Designing a minibinder against Riesia dihydrofolate reductase

How can a helical protein grip a surface made largely of loops? The site on Riesia dihydrofolate reductase mixes aromatic rings, which favor nonpolar company, with charged side chains and backbone groups, which need water or a polar partner. A binder has to cover the first kind without stranding the second. All structures here are computed, and every effect on binding is a prediction rather than a measurement.

Target sequence: MKKISLIAAISKFNFVIGYENDIPWKLPDDLSWFKKKTIKKPIIVGRTTHECIGTLPDRLNIIMTNKRSEKIFEEEKIWVTSREEALLSISEDIKEIMVIGGEKIYKLFFPIADRLYITYVDYFGLGDVFFPFISKNRWRCSYIGDAIRSDHRNSHSYIHKIFDRKEKYL

Starting binder, 86 residues: SKKYTKKEIDKLLRKFFKAVEELLNNDDDDDDDEEDQEIVDMFTELLKIAKEYPSLKQILKNVENYIKDVGNKKVEKLLKKARKKV

In silico complex, binder last:
Amino acid sequence: MKKISLIAAISKFNFVIGYENDIPWKLPDDLSWFKKKTIKKPIIVGRTTHECIGTLPDRLNIIMTNKRSEKIFEEEKIWVTSREEALLSISEDIKEIMVIGGEKIYKLFFPIADRLYITYVDYFGLGDVFFPFISKNRWRCSYIGDAIRSDHRNSHSYIHKIFDRKEKYL
Amino acid sequence: SKKYTKKEIDKLLRKFFKAVEELLNNDDDDDDDEEDQEIVDMFTELLKIAKEYPSLKQILKNVENYIKDVGNKKVEKLLKKARKKV
């Protein structure tokens, strides 16, 4: 079976991923982690996030939208209208699929996700867009990285964690 | 009715999280009634603000879920105490 993974940066206690149509931190050094975990794998992304970040190179970009489009496929892009369509568009030899956001797309895929790649950010302020709650009853932490301090380029301290789903129905 | 600016809410929220994080990281079970009461007072005020601020309501719900999942009974009791005052 293909592994379905989510990758996100979220605030530590309150699971914020956005505030007032923006991300309330800047972590350019976290992009290397993101690239390492997603490169050469299909990515699933919502239309709004795709419009902000563009097409990511060296990865099949599967873009979720509610709107029917004449363009069903382009170079390294596929447009889909459902989770099931997204999964059917992926070759059988693919072993891992990376869901990269936003909020609606995380919520759509979280119930079937096998793995979470999380950047926990030391951000304690306001937010209005949230990641699903990660309960230790359902998720086992299988990796904890070193704490990485804020600096002149990275607005907040952060730590990487990987979670695996404890029990999955067959 | 008392109005809070977003900056004032953000400041109170950050102070609250710092206090909670310090309690969660301390293993010596030090009981400081003044620090405990300060956490109760801050969460009580945040809960009152959240009545008119849906995103804050969600933040506070997420914090409660986190504390329950971690299993820290002391902090969980303090948050419940604050809810009784609202």

The binder's helix 1 lies along target Phe13 and the loop from Phe124 to Leu126. Its helix 3 runs past target Asn14, Phe130 and Phe133 to Lys136. Each step makes substitutions in the working design, the best binder so far, and is judged against it.

The K6I and N62H variant is predicted to bind far worse. In helix 1, binder Lys6 gives up a salt bridge to target Glu20, and isoleucine only grazes the surface. In helix 3, binder Asn62 loses its hydrogen bond to the backbone of target Asn14, with histidine resting on Phe130 instead. Either polar loss could contribute, and the starting design stays.

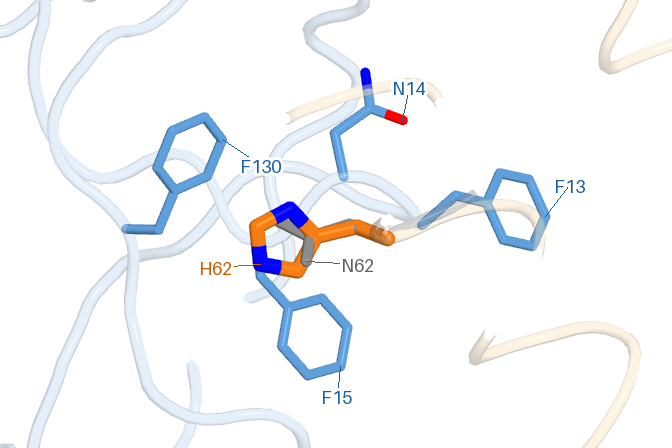
N62H near target Phe13, Asn14, Phe15 and Phe130, with the old side chain gray, the new one orange and target residues blue. These views use one predicted model apiece and draw its polar contacts as dashes; only those that persist from model to model count as bonds in the text.

With L13V and N65L, the modeled interaction is reinforced. The smaller Val13 in helix 1 keeps target Gly125 but releases Leu126. Leu65 in helix 3 meets target Phe133 as asparagine did, plausibly offering the ring a better nonpolar partner. Binder Asn62 and Tyr66 also gain target Phe15, and binder Lys18 reaches Phe124. Both substitutions enter the working design.

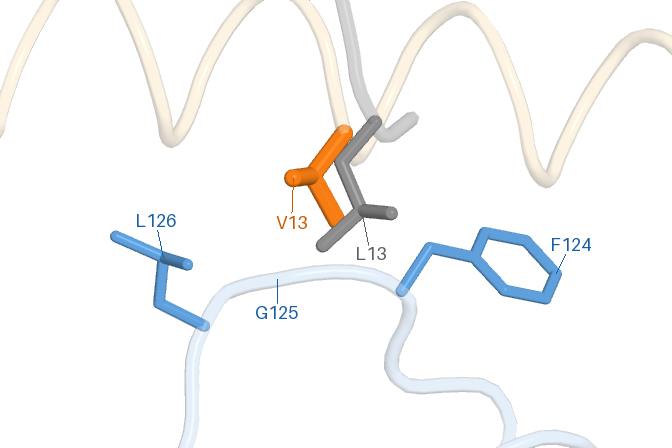
L13V beside target Phe124, Gly125 and Leu126.

D10W with E21M, both in helix 1, produces much looser predicted binding. Tryptophan spreads over target Tyr123, Gly125 and Leu126 but loses the hydrogen bond from binder Asp10 to the Leu126 backbone. Met21 keeps the neighboring rings but cannot pair with target Lys12 as glutamate did. Added nonpolar surface apparently fails to repay these losses, and the pair is dropped.

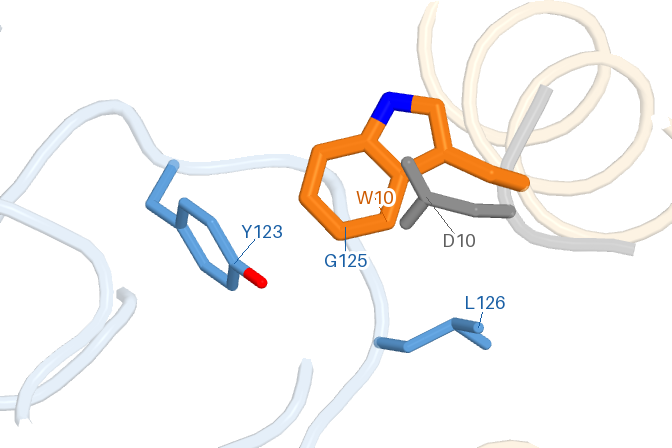
D10W against target Tyr123, Gly125 and Leu126.

Were the binder to take on E21R and N62M, the expected result would be a loss of binding. Arg21 removes a like-charge approach to target Asp122, but also the salt bridge to Lys12. Met62 reaches target Phe133, yet cannot replace the hydrogen bond to Asn14. Neither is kept.

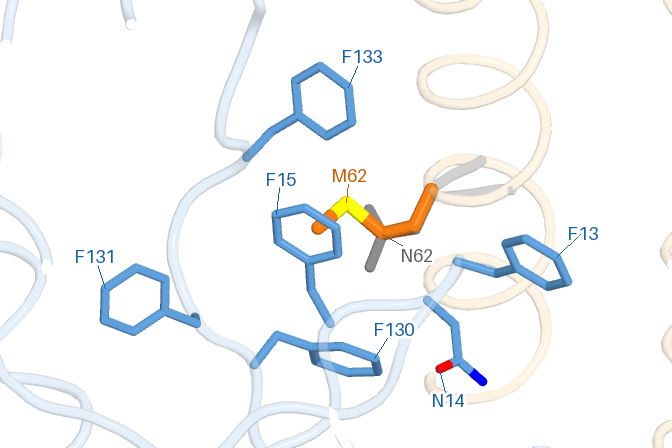
N62M among target Asn14, Phe15, Phe130 and Phe133.

According to the prediction, the N62H and L65E variant binds far worse than the working design. This time His62 keeps the hydrogen bond to target Asn14, so that bond alone is not enough. Glu65 puts a charge against target Phe133, and binder Tyr66 loses Phe15. Histidine's bulk or glutamate's charge may be responsible, and both are set aside.

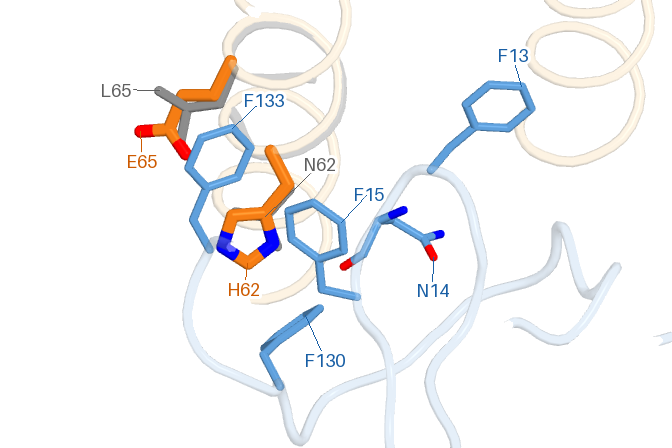
N62H and L65E near target Asn14, Phe15, Phe130 and Phe133.

The V13L and D69Q variant is predicted to bind about equally, so the working design stands. Binder Leu13 regains target Leu126. Gln69 in helix 3 trades aspartate's hydrogen bond to target Ser135 for one to the Ile134 backbone, while still bonding to the Lys136 backbone. One polar group seems able to stand in for another here.

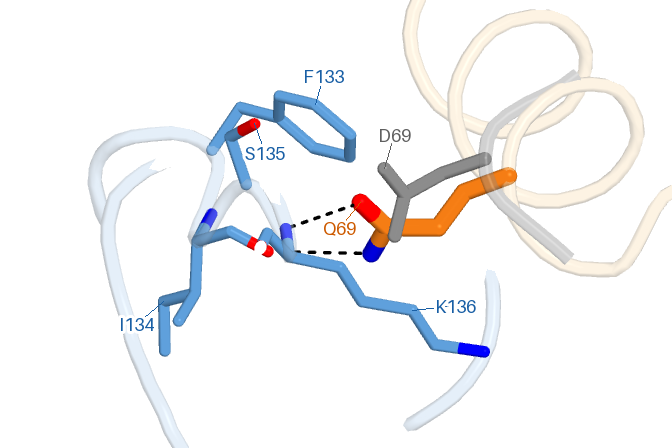
D69Q along target Phe133, Ile134, Ser135 and Lys136.

With D10W and N62Y, the computed interaction is severely undermined. Large rings replace two small binder side chains that bonded to the backbone of target Leu126 and Asn14. The model finds no reliable placement for this variant, so new contacts cannot explain the result. It is discarded.

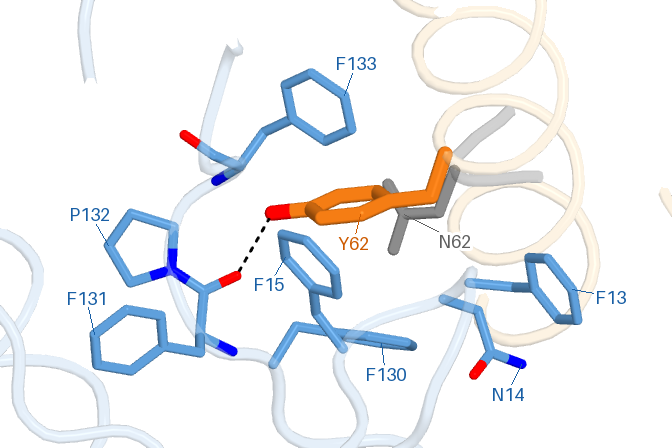
N62Y with target Asn14, Phe15, Phe130 and Phe133.

F17K with E21F produces looser predicted binding and is not retained. Lys17 in helix 1 makes hydrogen bonds that phenylalanine could not, to target Asn14 and the backbone of Phe124 and Gly125. Binder Phe21 loses the Lys12 salt bridge and its contact with target Phe13. The new bonds may not cover the cost of drawing a charged lysine out of water.

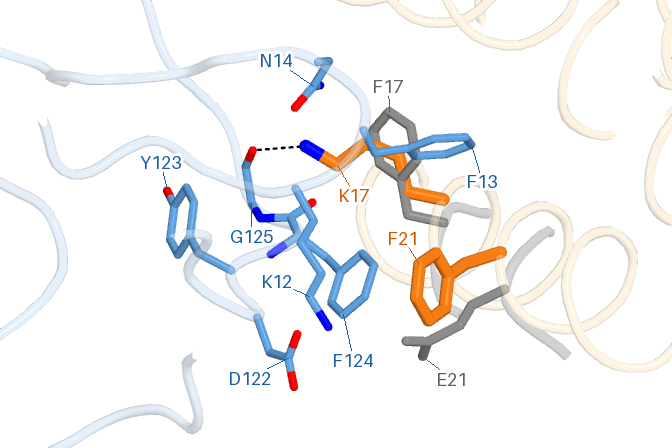
F17K and E21F near target Lys12, Phe13, Asn14, Phe124 and Gly125.

Taking on S55N and L65E would be expected to weaken binding. Asn55 in helix 3 stays against target Asp128 and adds a hydrogen bond to the Gly127 backbone. Glu65 again faces target Phe133. Its presence in two weaker variants suggests that this ring disfavors a carboxylate, although it is never tested alone. The working design is unchanged.

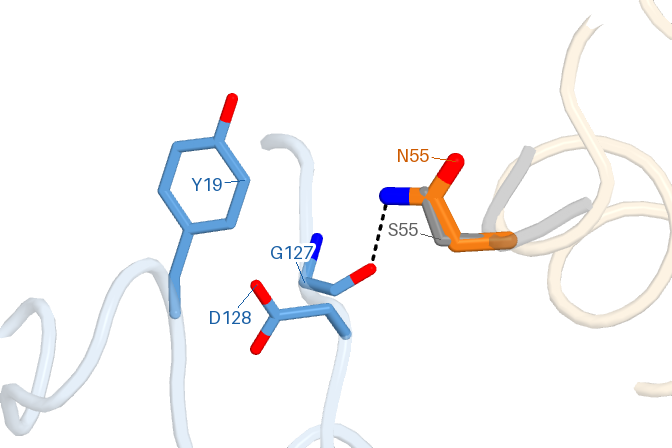
S55N beside target Tyr19, Gly127 and Asp128.

According to the prediction, the E21D and L56G variant binds worse, and it is passed over. The shorter Asp21 preserves the salt bridge to target Lys12 and the contacts with Phe13 and Phe124. Binder Leu56 only brushed target Leu126, and glycine makes no lasting contact. Glycine may loosen helix 3, since contacts shift elsewhere, including binder Ile59 leaving target Asn14.

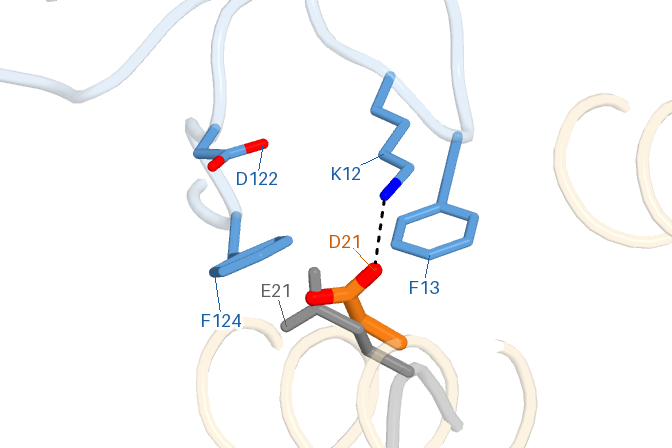
E21D near target Lys12, Phe13, Asp122 and Phe124.

The F17L and I59S variant is predicted to bind better. Binder Leu17 keeps target Phe13 and Phe124 but withdraws from Asn14. In helix 3, Ser59 gives up isoleucine's contacts with target Leu126 and Gly127, keeps Phe130 and forms a hydrogen bond to Asn14, which binder Val63 now also touches. Two smaller side chains may give that asparagine room and a polar partner. Both are carried forward.

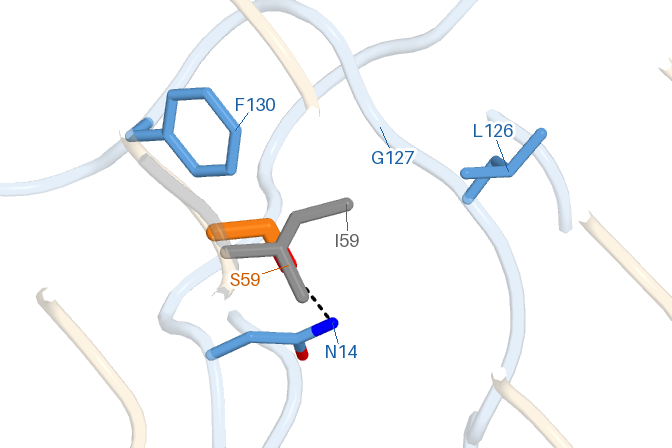
I59S among target Asn14, Leu126, Gly127 and Phe130.

With R14I and V63H, the modeled interaction is essentially undisturbed. Binder Ile14 in helix 1 covers target Phe124 and Gly125 as arginine did, suggesting that the charge matters little. His63 exchanges valine's contact with target Asn14 for a hydrogen bond to the Phe13 backbone. With no net gain, neither is adopted.

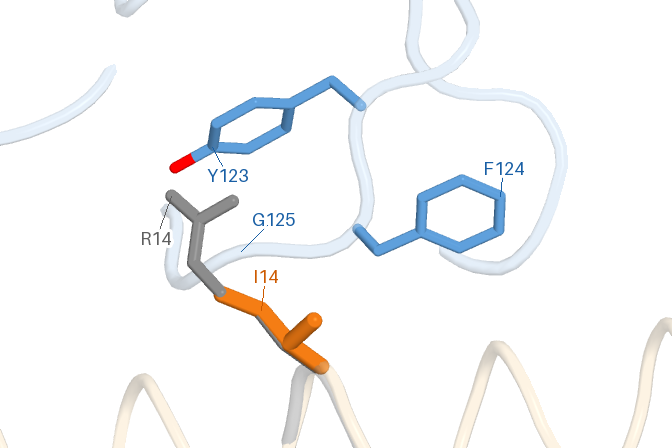
R14I over target Tyr123, Phe124 and Gly125.

I9W with Y66W produces looser predicted binding, so the working design holds. Binder Ile9 in helix 1 rests on target Leu126, whereas tryptophan finds no stable contact. Trp66 in helix 3 keeps target Phe13 and Phe15 but loses Lys12. The larger rings seem to fit less well.

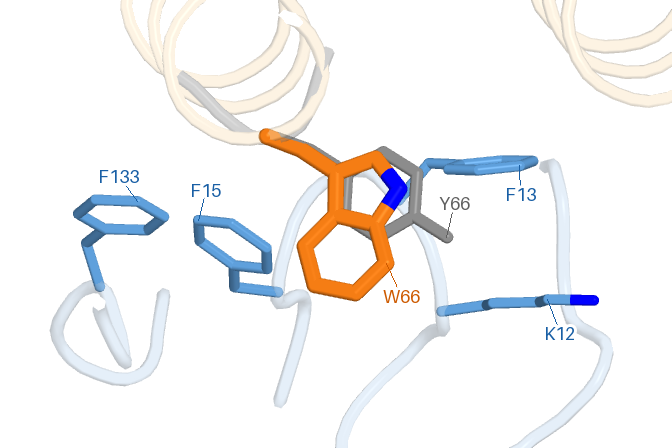
Y66W near target Lys12, Phe13, Phe15 and Phe133.

Were the binder to take on V13M and R14K, no real change in binding would be expected. Met13 touches target Leu126 in place of Gly125, and Lys14 preserves arginine's contacts with Phe124 and Gly125. This stretch of helix 1 appears tolerant, and Val13 and Arg14 remain.

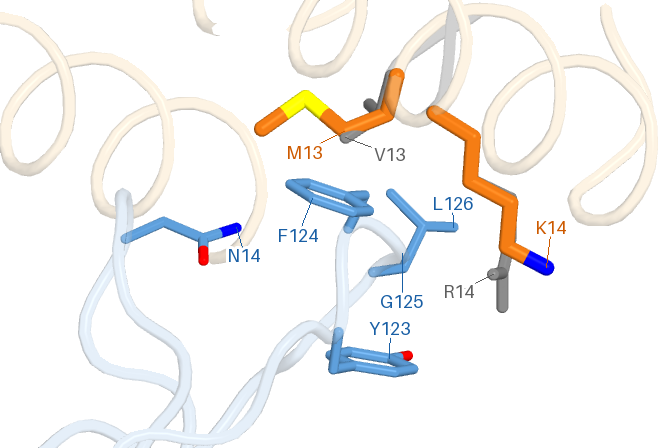
V13M and R14K along target Phe124, Gly125 and Leu126.

According to the prediction, the N62K and L65F variant binds worse than the working design. Lys62 bonds to the backbone of target Phe131 rather than Asn14 and loses Phe15, as does binder Tyr66. Phe65 still meets target Phe133. The longer lysine may disturb the fit around Phe15, though phenylalanine could share the cost. Both are left behind.

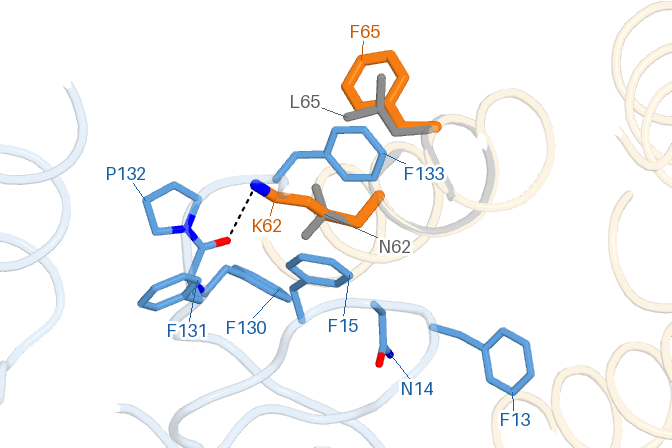
N62K and L65F near target Asn14, Phe15, Phe131 and Phe133.

The S59A and Y66F variant is predicted to bind about equally and is not adopted. Each substitution removes a hydroxyl. Ala59 loses the hydrogen bond to target Asn14 but keeps Phe130, while Phe66 retains tyrosine's contacts. Small size at binder position 59 may therefore matter more than the bond.

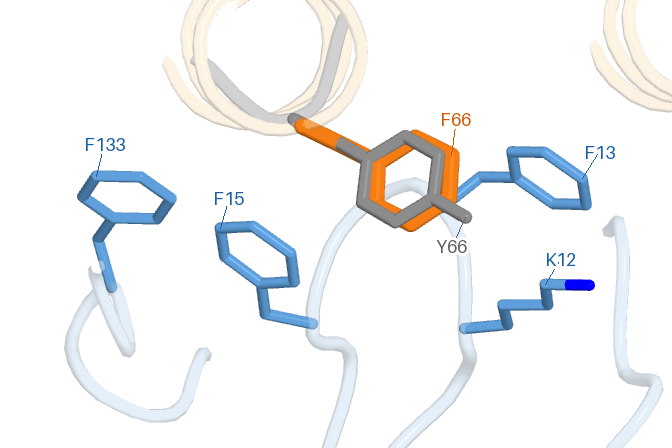
Y66F against target Lys12, Phe13, Phe15 and Phe133.

With K6M and V63L, the computed interaction is about as strong as before. Met6 forfeits the salt bridge to target Glu20, while Leu63 shifts from target Asn14 to Phe13, with a hydrogen bond between their backbones. Either the bridge is dispensable or the new contact offsets it, which casts some suspicion on N62H in the first step. The working design stays.

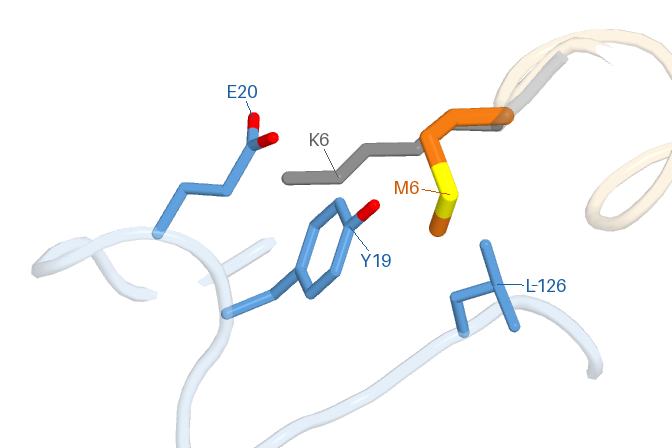
K6M near target Tyr19, Glu20 and Leu126.

K18R with E21N produces equivalent predicted binding, and neither is kept. Arg18 in helix 1 lies on target Phe124 as lysine did. Asn21 keeps target Phe13 and Phe124 and removes the negative charge near Asp122. In this working design binder Glu21 no longer bridges to target Lys12, which may explain why its charge can go.

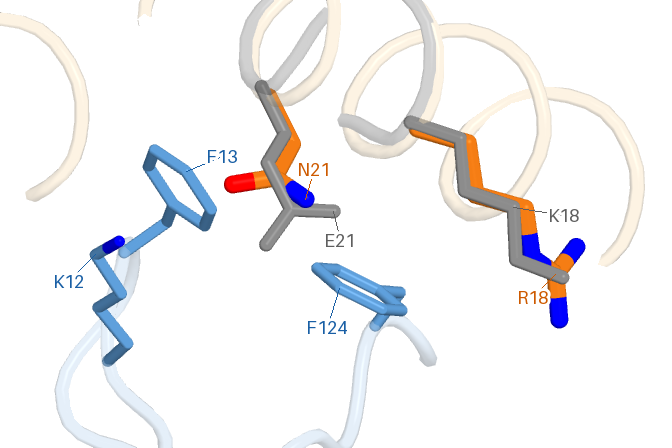
E21N and K18R near target Lys12, Phe13 and Phe124.

The best design overall carries L13V, F17L, I59S and N65L. It is predicted to bind better than the starting design, and its interface is modeled with confidence.

Final binder: SKKYTKKEIDKLVRKFLKAVEELLNNDDDDDDDEEDQEIVDMFTELLKIAKEYPSLKQSLKNVELYIKDVGNKKVEKLLKKARKKV

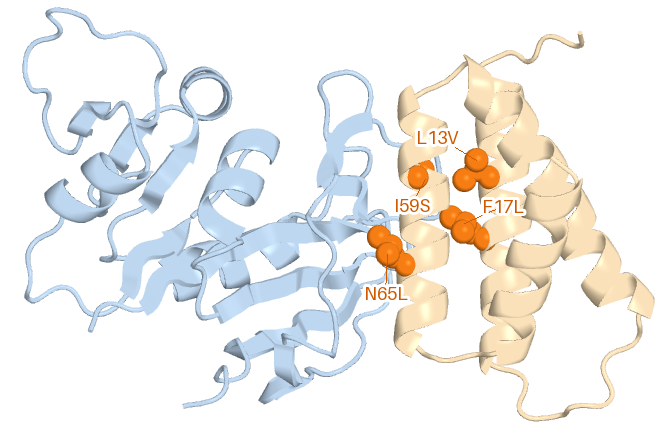
The whole final complex, with the target pale blue, the binder pale orange and side chains that differ from the start as orange spheres.

What does this target want? Substitutions come in pairs, so preferences at single positions remain inferences. The predictions favor moderate nonpolar side chains at binder positions 9, 13 and 17, against target Leu126, Gly125, Phe13 and Phe124. On helix 3 they favor leucine at 65 against target Phe133, tyrosine or phenylalanine at 66 against Phe13 and Phe15, and serine or alanine at 59 beside Phe130. They also favor keeping binder Asp10 and Asn62, compact partners for the backbone of target Leu126 and Asn14, and a polar residue at 69 for the Lys136 backbone.

Binder positions 6, 14, 18 and 63 appear more forgiving, as does 21 once its salt bridge is gone. The predictions argue against tryptophan at 9, 10 or 66, larger residues at 62, lysine at 17, glutamate at 65 and glycine at 56. Overall, they favor side chains that fit around the target's rings and leave its loop backbone with polar partners.